# A nanobody against an Acinetobacter Arm DNA-binding domain

A tyrosine on one of the target's strands marks this site, lying among leucine, valine and methionine side chains in a hydrophobic patch with charged residues at its rim. The target is an Arm DNA-binding domain-containing protein from Acinetobacter, possibly just one domain of it, and the binder is a nanobody.

Target sequence: MAKQSNKLTAKTVKNLEFDENKSNKYSDGGGLYLFTHKNGSKYWRMDYRRPITQKRNTLALGTYPQITLEQARIKRDEVKKM

Starting nanobody: EVQLVESGGGLVQPGGSLRLSCAASGFTFRKYTMAWFRQAPGKEREGVSGIFVRIEVTYYADSVKGRFTISSDNAKNTVYLQMNSLRPEDTAVYYCARVAKRGYFGFDESYFAYWGKGTLVTVSS

Predicted structure:
Amino acid sequence: MAKQSNKLTAKTVKNLEFDENKSNKYSDGGGLYLFTHKNGSKYWRMDYRRPITQKRNTLALGTYPQITLEQARIKRDEVKKM
Amino acid sequence: EVQLVESGGGLVQPGGSLRLSCAASGFTFRKYTMAWFRQAPGKEREGVSGIFVRIEVTYYADSVKGRFTISSDNAKNTVYLQMNSLRPEDTAVYYCARVAKRGYFGFDESYFAYWGKGTLVTVSS
């Protein structure tokens, strides 16, 4: 069962910035997070475990604001159905 | 029948760039993960990058992150690999591959049923 999801808001995502003193990963739940890069870009990413090796992969879902919070959530949910 | 045809390989100097293309036919392009693999002389074939075309979800091997970009053009049934900041160790035959079944995000070759013949990339000064 998925833990709490949809933790971020559009306002929060717009205002988040890189901070060298933080992890710069802001979870929305269900494996989805926003990553704030030192170059000023914000990336939607998702943790994924490879079936057999159990190694984690990071999936890239796109860049904010071209990919909105709602669009990123749709991609997360589609990946989880797979 | 499923066909995958790679192109764009060639000789390039270190630090240079190349763009590979994989033209796909014989299946509903957007429904599958497509991936690039490579095999250097005397080494085992390894995964490079993958894309699930329908929603443009991408992933990369650690050795190429930040230098290579995978993309697709659904209208042309084509997957691209943009390779920047090339190094001699990127020298290999590059293969395009399609997963056997939908819903895989990885580099285990046993999950890939269809392969192109490859295109040679040589990075040499």

All structures and outcomes here come from computational prediction, and real binding may differ. Numbering runs sequentially along each chain and follows no antibody scheme. Each mutant is made from the running best and compared with it.

## CDR3 against the target's strands

The first mutant takes phenylalanine 105 to arginine in the binder's CDR3. The ring lies against target Tyr48, Leu59, Val79 and Met82, while its backbone hydrogen-bonds to Asn57. This variant's predicted affinity falls sharply. No reliable binding arrangement emerges, probably because the hydrophobic patch cannot accommodate a charge.

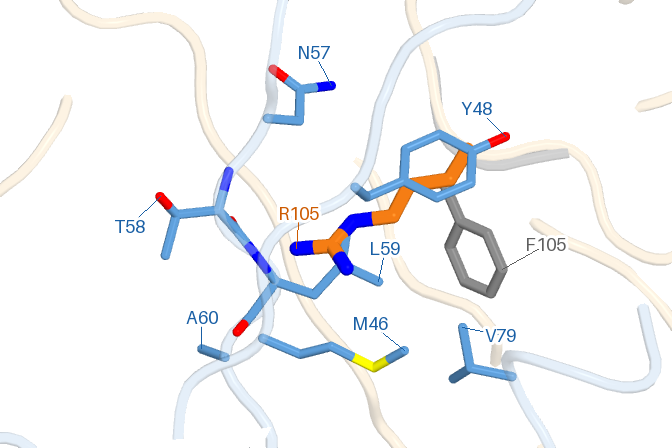
Phenylalanine 105 to arginine, overlaid on the earlier pose, with the old side chain gray, the new one orange and target residues, including Tyr48, Leu59 and Val79, blue. Throughout, dashed lines are the polar contacts of just the one model drawn; a bond that most other predictions lack is treated as absent in the text.

Also in CDR3, aspartate 108 to glutamate lengthens a side chain with no lasting target contact. With this edit, the modelled interaction is reinforced, and the mutant becomes the running best. Glu108 forms a salt bridge with target Arg50, plausibly thanks to its extra reach. Binder Phe105 also gains a backbone hydrogen bond to target Tyr48, and binder Tyr111 meets target Pro51.

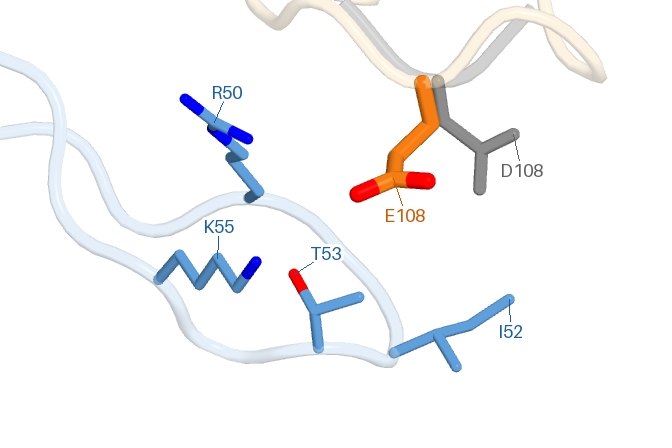
Aspartate 108 to glutamate, with target Arg50, Ile52, Thr53 and Lys55.

## CDR2 and the neighbouring CDR3 rings

Glutamate 56 to glutamine removes a charge from a CDR2 residue that only grazes target Ala60 and Lys75. My guess from the prediction is that binding is essentially unchanged. Glutamine grazes the same residues, so the charge seems to matter little.

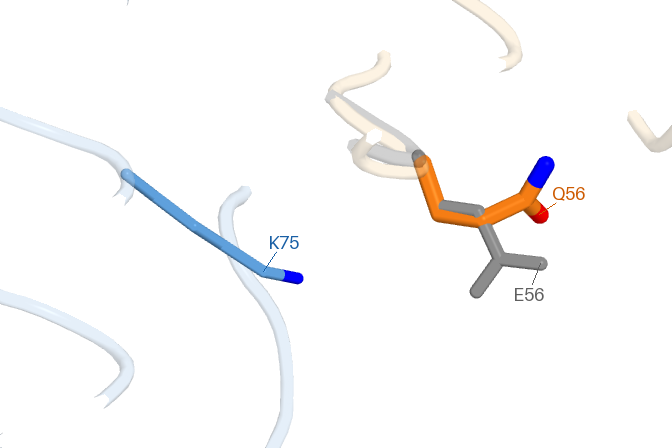
Glutamate 56 to glutamine, beside target Lys75.

Next door, valine 57 to arginine replaces a side chain nestled against target Leu59 and Leu61. With arginine in place, the binder is predicted to bind far worse. The complex has no convincing pose, and I suspect a long, charged chain suits neither the space nor the chemistry beside those leucines.

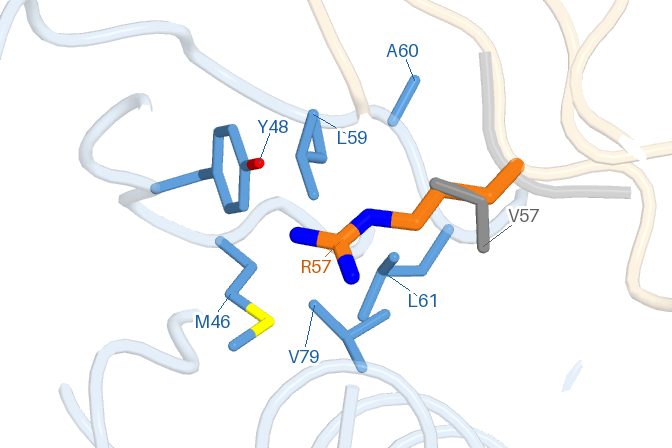
Valine 57 to arginine, overlaid on the earlier pose, near target Leu59, Leu61 and Val79.

In CDR3, phenylalanine 107 to tyrosine adds a hydroxyl to a ring that brushes target Arg50. The tyrosine form is expected to grip about as tightly. It rests more fully against Arg50, but that rim contact apparently adds little, and Phe107 stays.

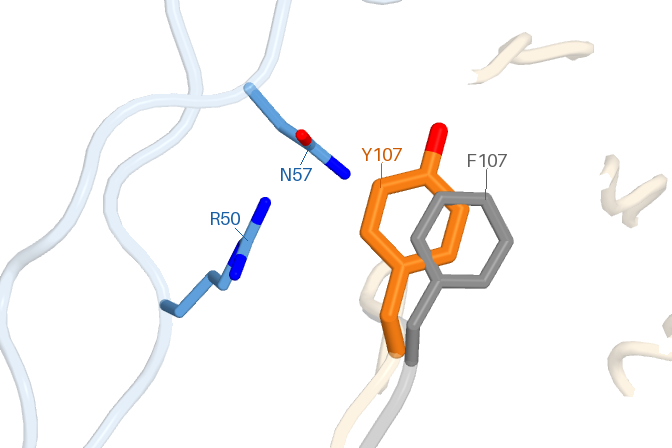
Phenylalanine 107 to tyrosine, with target Arg50 and Asn57.

Phenylalanine 105 to leucine revisits the ring that covers target Tyr48, Leu59, Val79 and Met82 and makes backbone hydrogen bonds to Tyr48 and Asn57. Computed affinity is maintained. Leucine reaches the same hydrophobic partners without those bonds, while binder Val57 gains target Val79 and binder Tyr111 loses Pro51. Hydrophobic bulk seems to count for more than aromaticity, though the running best keeps phenylalanine.

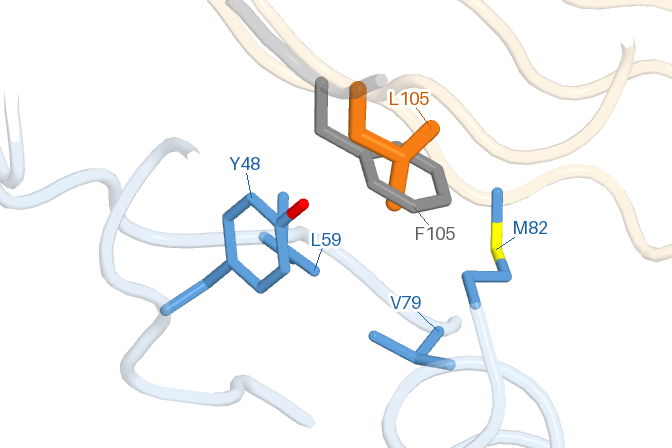
Phenylalanine 105 to leucine, among target Tyr48, Leu59, Val79 and Met82.

## CDR2 at Ala60 and Met82

Threonine 58 to glycine strips the side chain from a binder residue whose backbone hydrogen-bonds to that of target Ala60. The predicted interaction is undisturbed. The bond survives, as a main-chain bond can, while neighbouring contacts shuffle: binder Val57, for example, gains target Lys75 and Val79, and binder Ile55 loses its packing with Lys75.

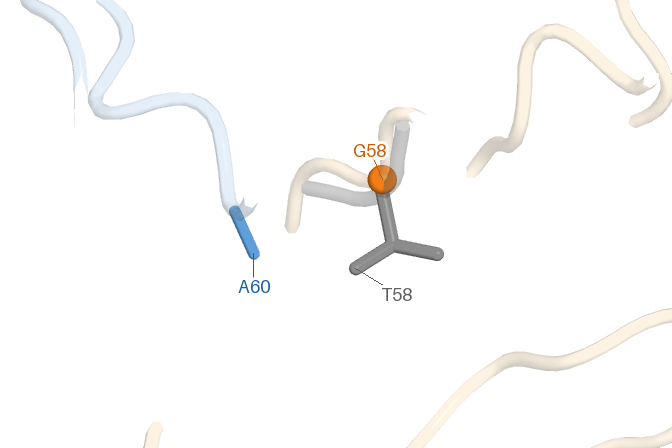
Threonine 58 to glycine, opposite target Ala60.

Threonine 58 to leucine puts a larger side chain on that same link to target Ala60. I expect binding to be about unchanged here too. The bond again persists, suggesting that this position works through its main chain, and threonine is retained.

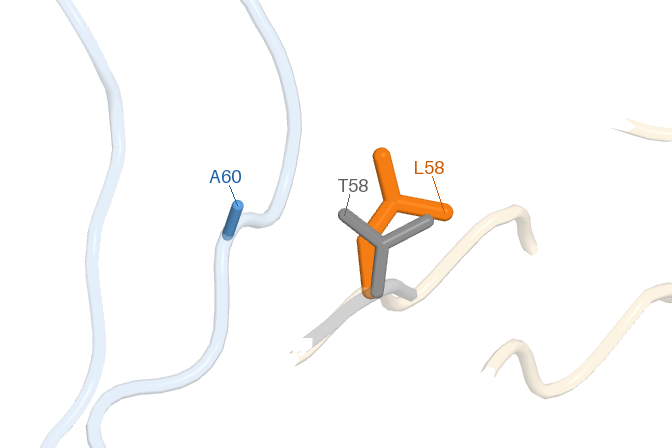
Threonine 58 to leucine, opposite target Ala60.

Phenylalanine 52 to isoleucine alters a CDR2 residue leaning on target Met82. The binder is now predicted to bind better, and this mutant becomes the running best. Isoleucine keeps the Met82 contact, and binder Val57 gains target Lys75 and Val79. Binder Ile55 loses its packing with Lys75, Tyr104 leaves target Pro51, and Phe105 loses its backbone bond to target Tyr48. The smaller residue may let CDR2 settle better, but Val57 gained the same contacts in the Gly58 mutant without benefit, so they are not a full explanation.

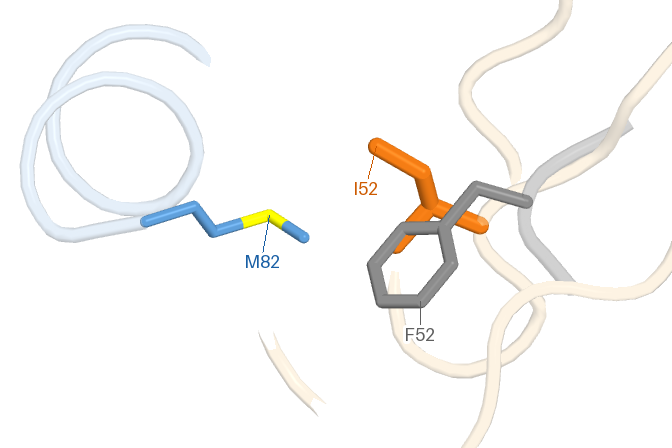
Phenylalanine 52 to isoleucine, against target Met82.

## Around Leu59 and Arg50

Phenylalanine 105 to glycine removes the ring seated on target Tyr48, Leu59, Val79 and Met82. The glycine form is modelled as gripping far less tightly. Only glancing contacts with Tyr48, Asn57, Leu59 and Met82 remain, presumably leaving the patch unfilled.

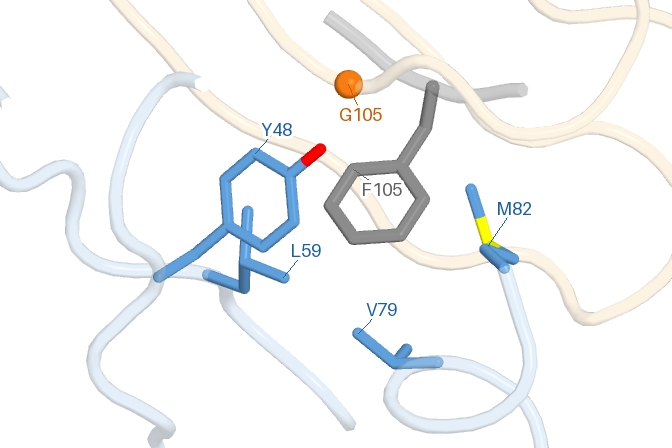
Phenylalanine 105 to glycine, with target Tyr48, Leu59, Val79 and Met82.

Phenylalanine 105 to aspartate offers the same hydrophobic patch a short acid. Predicted affinity drops steeply. Asp105 touches target Tyr48 and makes backbone hydrogen bonds to Arg50 and Asn57, but loses Leu59, Val79 and Met82. Polar bonds apparently cannot replace nonpolar packing here.

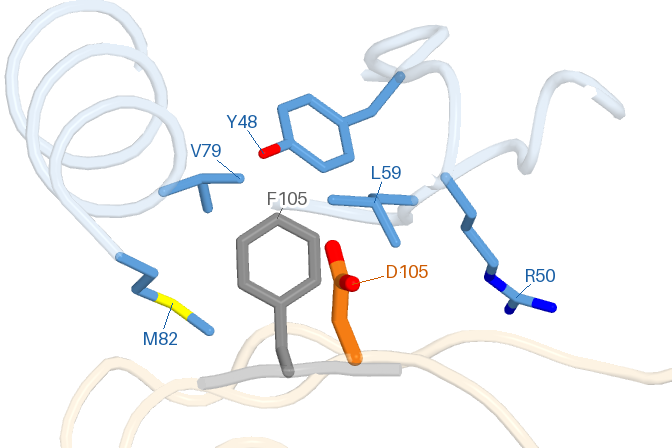
Phenylalanine 105 to aspartate, with target Tyr48, Arg50, Leu59, Val79 and Met82.

In CDR2, tyrosine 59 to glycine removes a ring lying on target Leu59. The edit undermines the computed interaction. Glycine only skims target Thr58 and Leu59, and binder Phe105 loses target Val79. Binder Glu108 picks up hydrogen bonds to target Ile52 and Thr53, but these seem not to repay the lost packing.

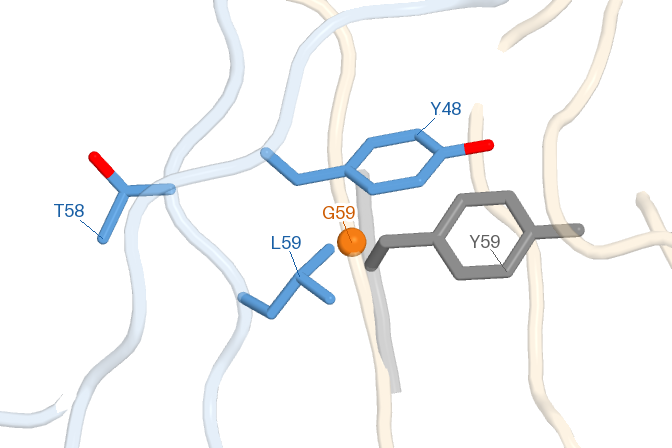
Tyrosine 59 to glycine, with target Tyr48, Thr58 and Leu59.

Glutamate 108 to serine shortens a CDR3 residue that, in the current running best, merely brushes target Ile52. My guess is that this leaves predicted binding about where it was. Serine finds no steady partner. The Arg50 salt bridge is already absent in this background, so there was probably little to lose, and Glu108 stays.

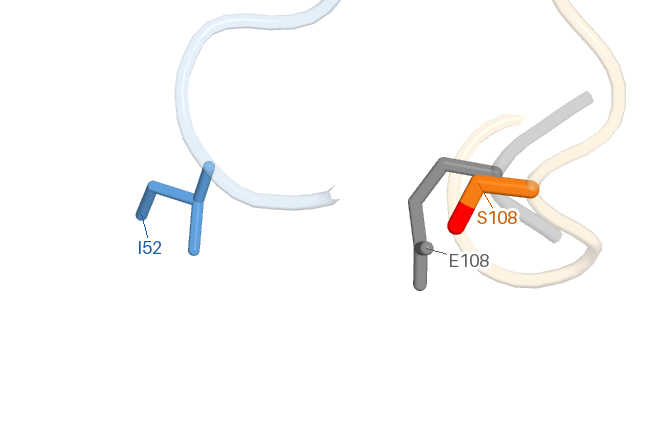
Glutamate 108 to serine, near target Ile52.

Tyrosine 59 to arginine swaps the binder's ring on target Leu59 for a positive charge. With this edit, the binder is expected to bind far worse. No dependable pose is found. Like glycine, arginine removes the aromatic cover from Leu59, and its charge may also be unwelcome near target Arg50.

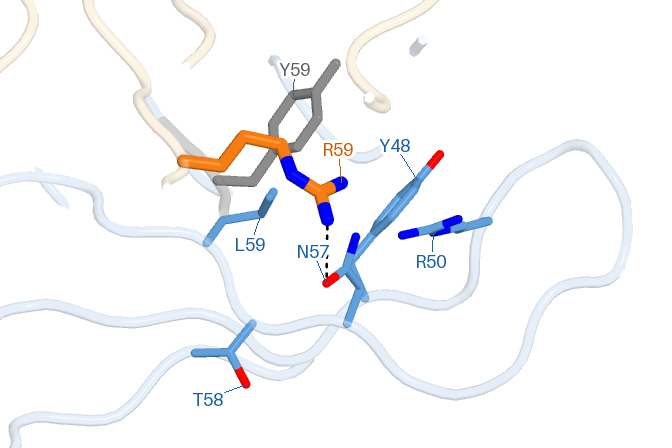
Tyrosine 59 to arginine, with target Tyr48, Arg50, Asn57, Thr58 and Leu59.

## The rim and CDR1

Tyrosine 111 to leucine changes a CDR3 residue that began against target Ile52 but now has no consistent contact. The leucine form is predicted to grip more tightly and becomes the running best. Leu111 only just reaches target Arg50, which hardly explains the gain. An effect on the shape of CDR3 is possible.

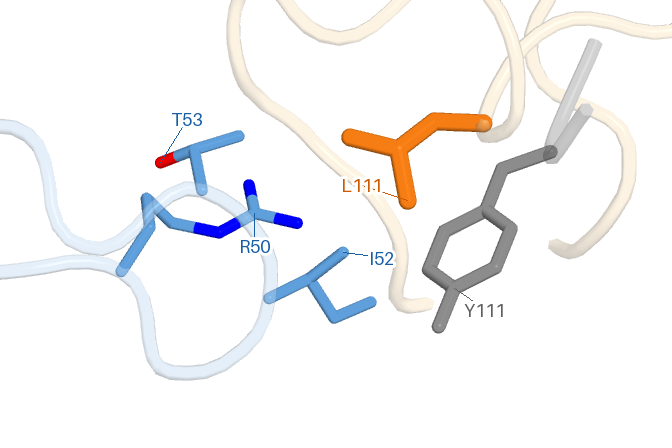
Tyrosine 111 to leucine, near target Arg50, Ile52 and Thr53.

Phenylalanine 29 to tyrosine edits a CDR1 residue with no steady hold on the target. Modelled affinity is maintained. Tyrosine likewise finds no partner, as fits a position outside the interface, and the edit is not kept.

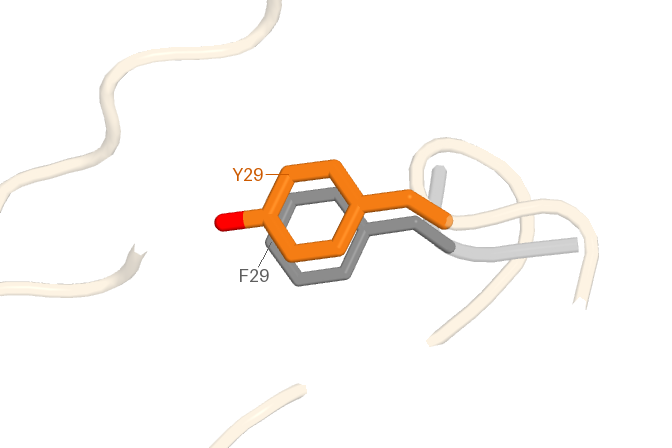
Phenylalanine 29 to tyrosine, with no target residue close enough to draw.

Tyrosine 104 to arginine replaces a CDR3 ring in light contact with target Arg50 and Met82. The predicted interaction is essentially undisturbed, and tyrosine stays. Arginine just grazes Met82, so its charge is probably tolerated because the position is peripheral.

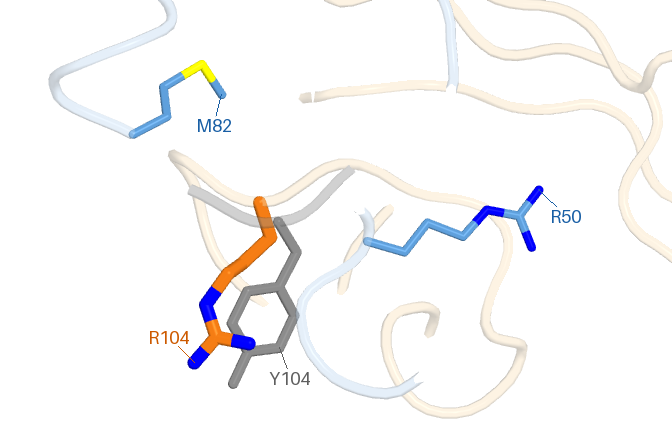
Tyrosine 104 to arginine, with target Arg50 and Met82.

## What this target wants

The best design overall carries aspartate 108 to glutamate, phenylalanine 52 to isoleucine and tyrosine 111 to leucine. It is predicted to bind far better than the starting nanobody, with a confidently modelled interface.

Final nanobody: EVQLVESGGGLVQPGGSLRLSCAASGFTFRKYTMAWFRQAPGKEREGVSGIIVRIEVTYYADSVKGRFTISSDNAKNTVYLQMNSLRPEDTAVYYCARVAKRGYFGFEESLFAYWGKGTLVTVSS

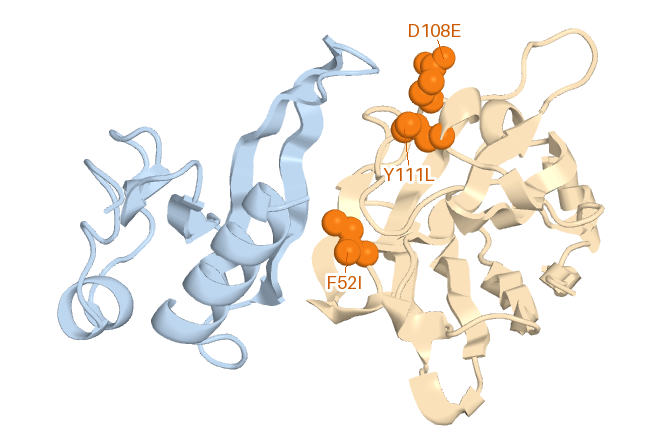
The final complex, with the target pale blue, the binder pale orange and the side chains that differ from the start as orange spheres.

The predictions favor a hydrophobic centre. Binder position 105 needs a bulky nonpolar side chain, phenylalanine or leucine, over target Tyr48, Leu59, Val79 and Met82. Binder Val57 fits against target Leu59, Leu61, Lys75 and Val79, and binder Tyr59 covers target Leu59. At binder position 52, isoleucine is preferred to phenylalanine beside target Met82.

Polar links surround this centre. The binder's backbone hydrogen-bonds to target Lys75 at position 55, to Ala60 at 58 and to Arg50 at 105. Binder Arg54 forms a salt bridge with target Glu78, although no mutant tests it. At the rim, the predictions prefer leucine to tyrosine at binder position 111 and glutamate to aspartate at 108, where serine later does about as well. Binder positions 29, 56, 58, 104 and 107 accept the substitutions tried.

The modelled results argue against arginine at binder positions 57, 59 and 105, aspartate at 105, and glycine at 59 or 105. Each takes away a side chain that covers the target's hydrophobic patch.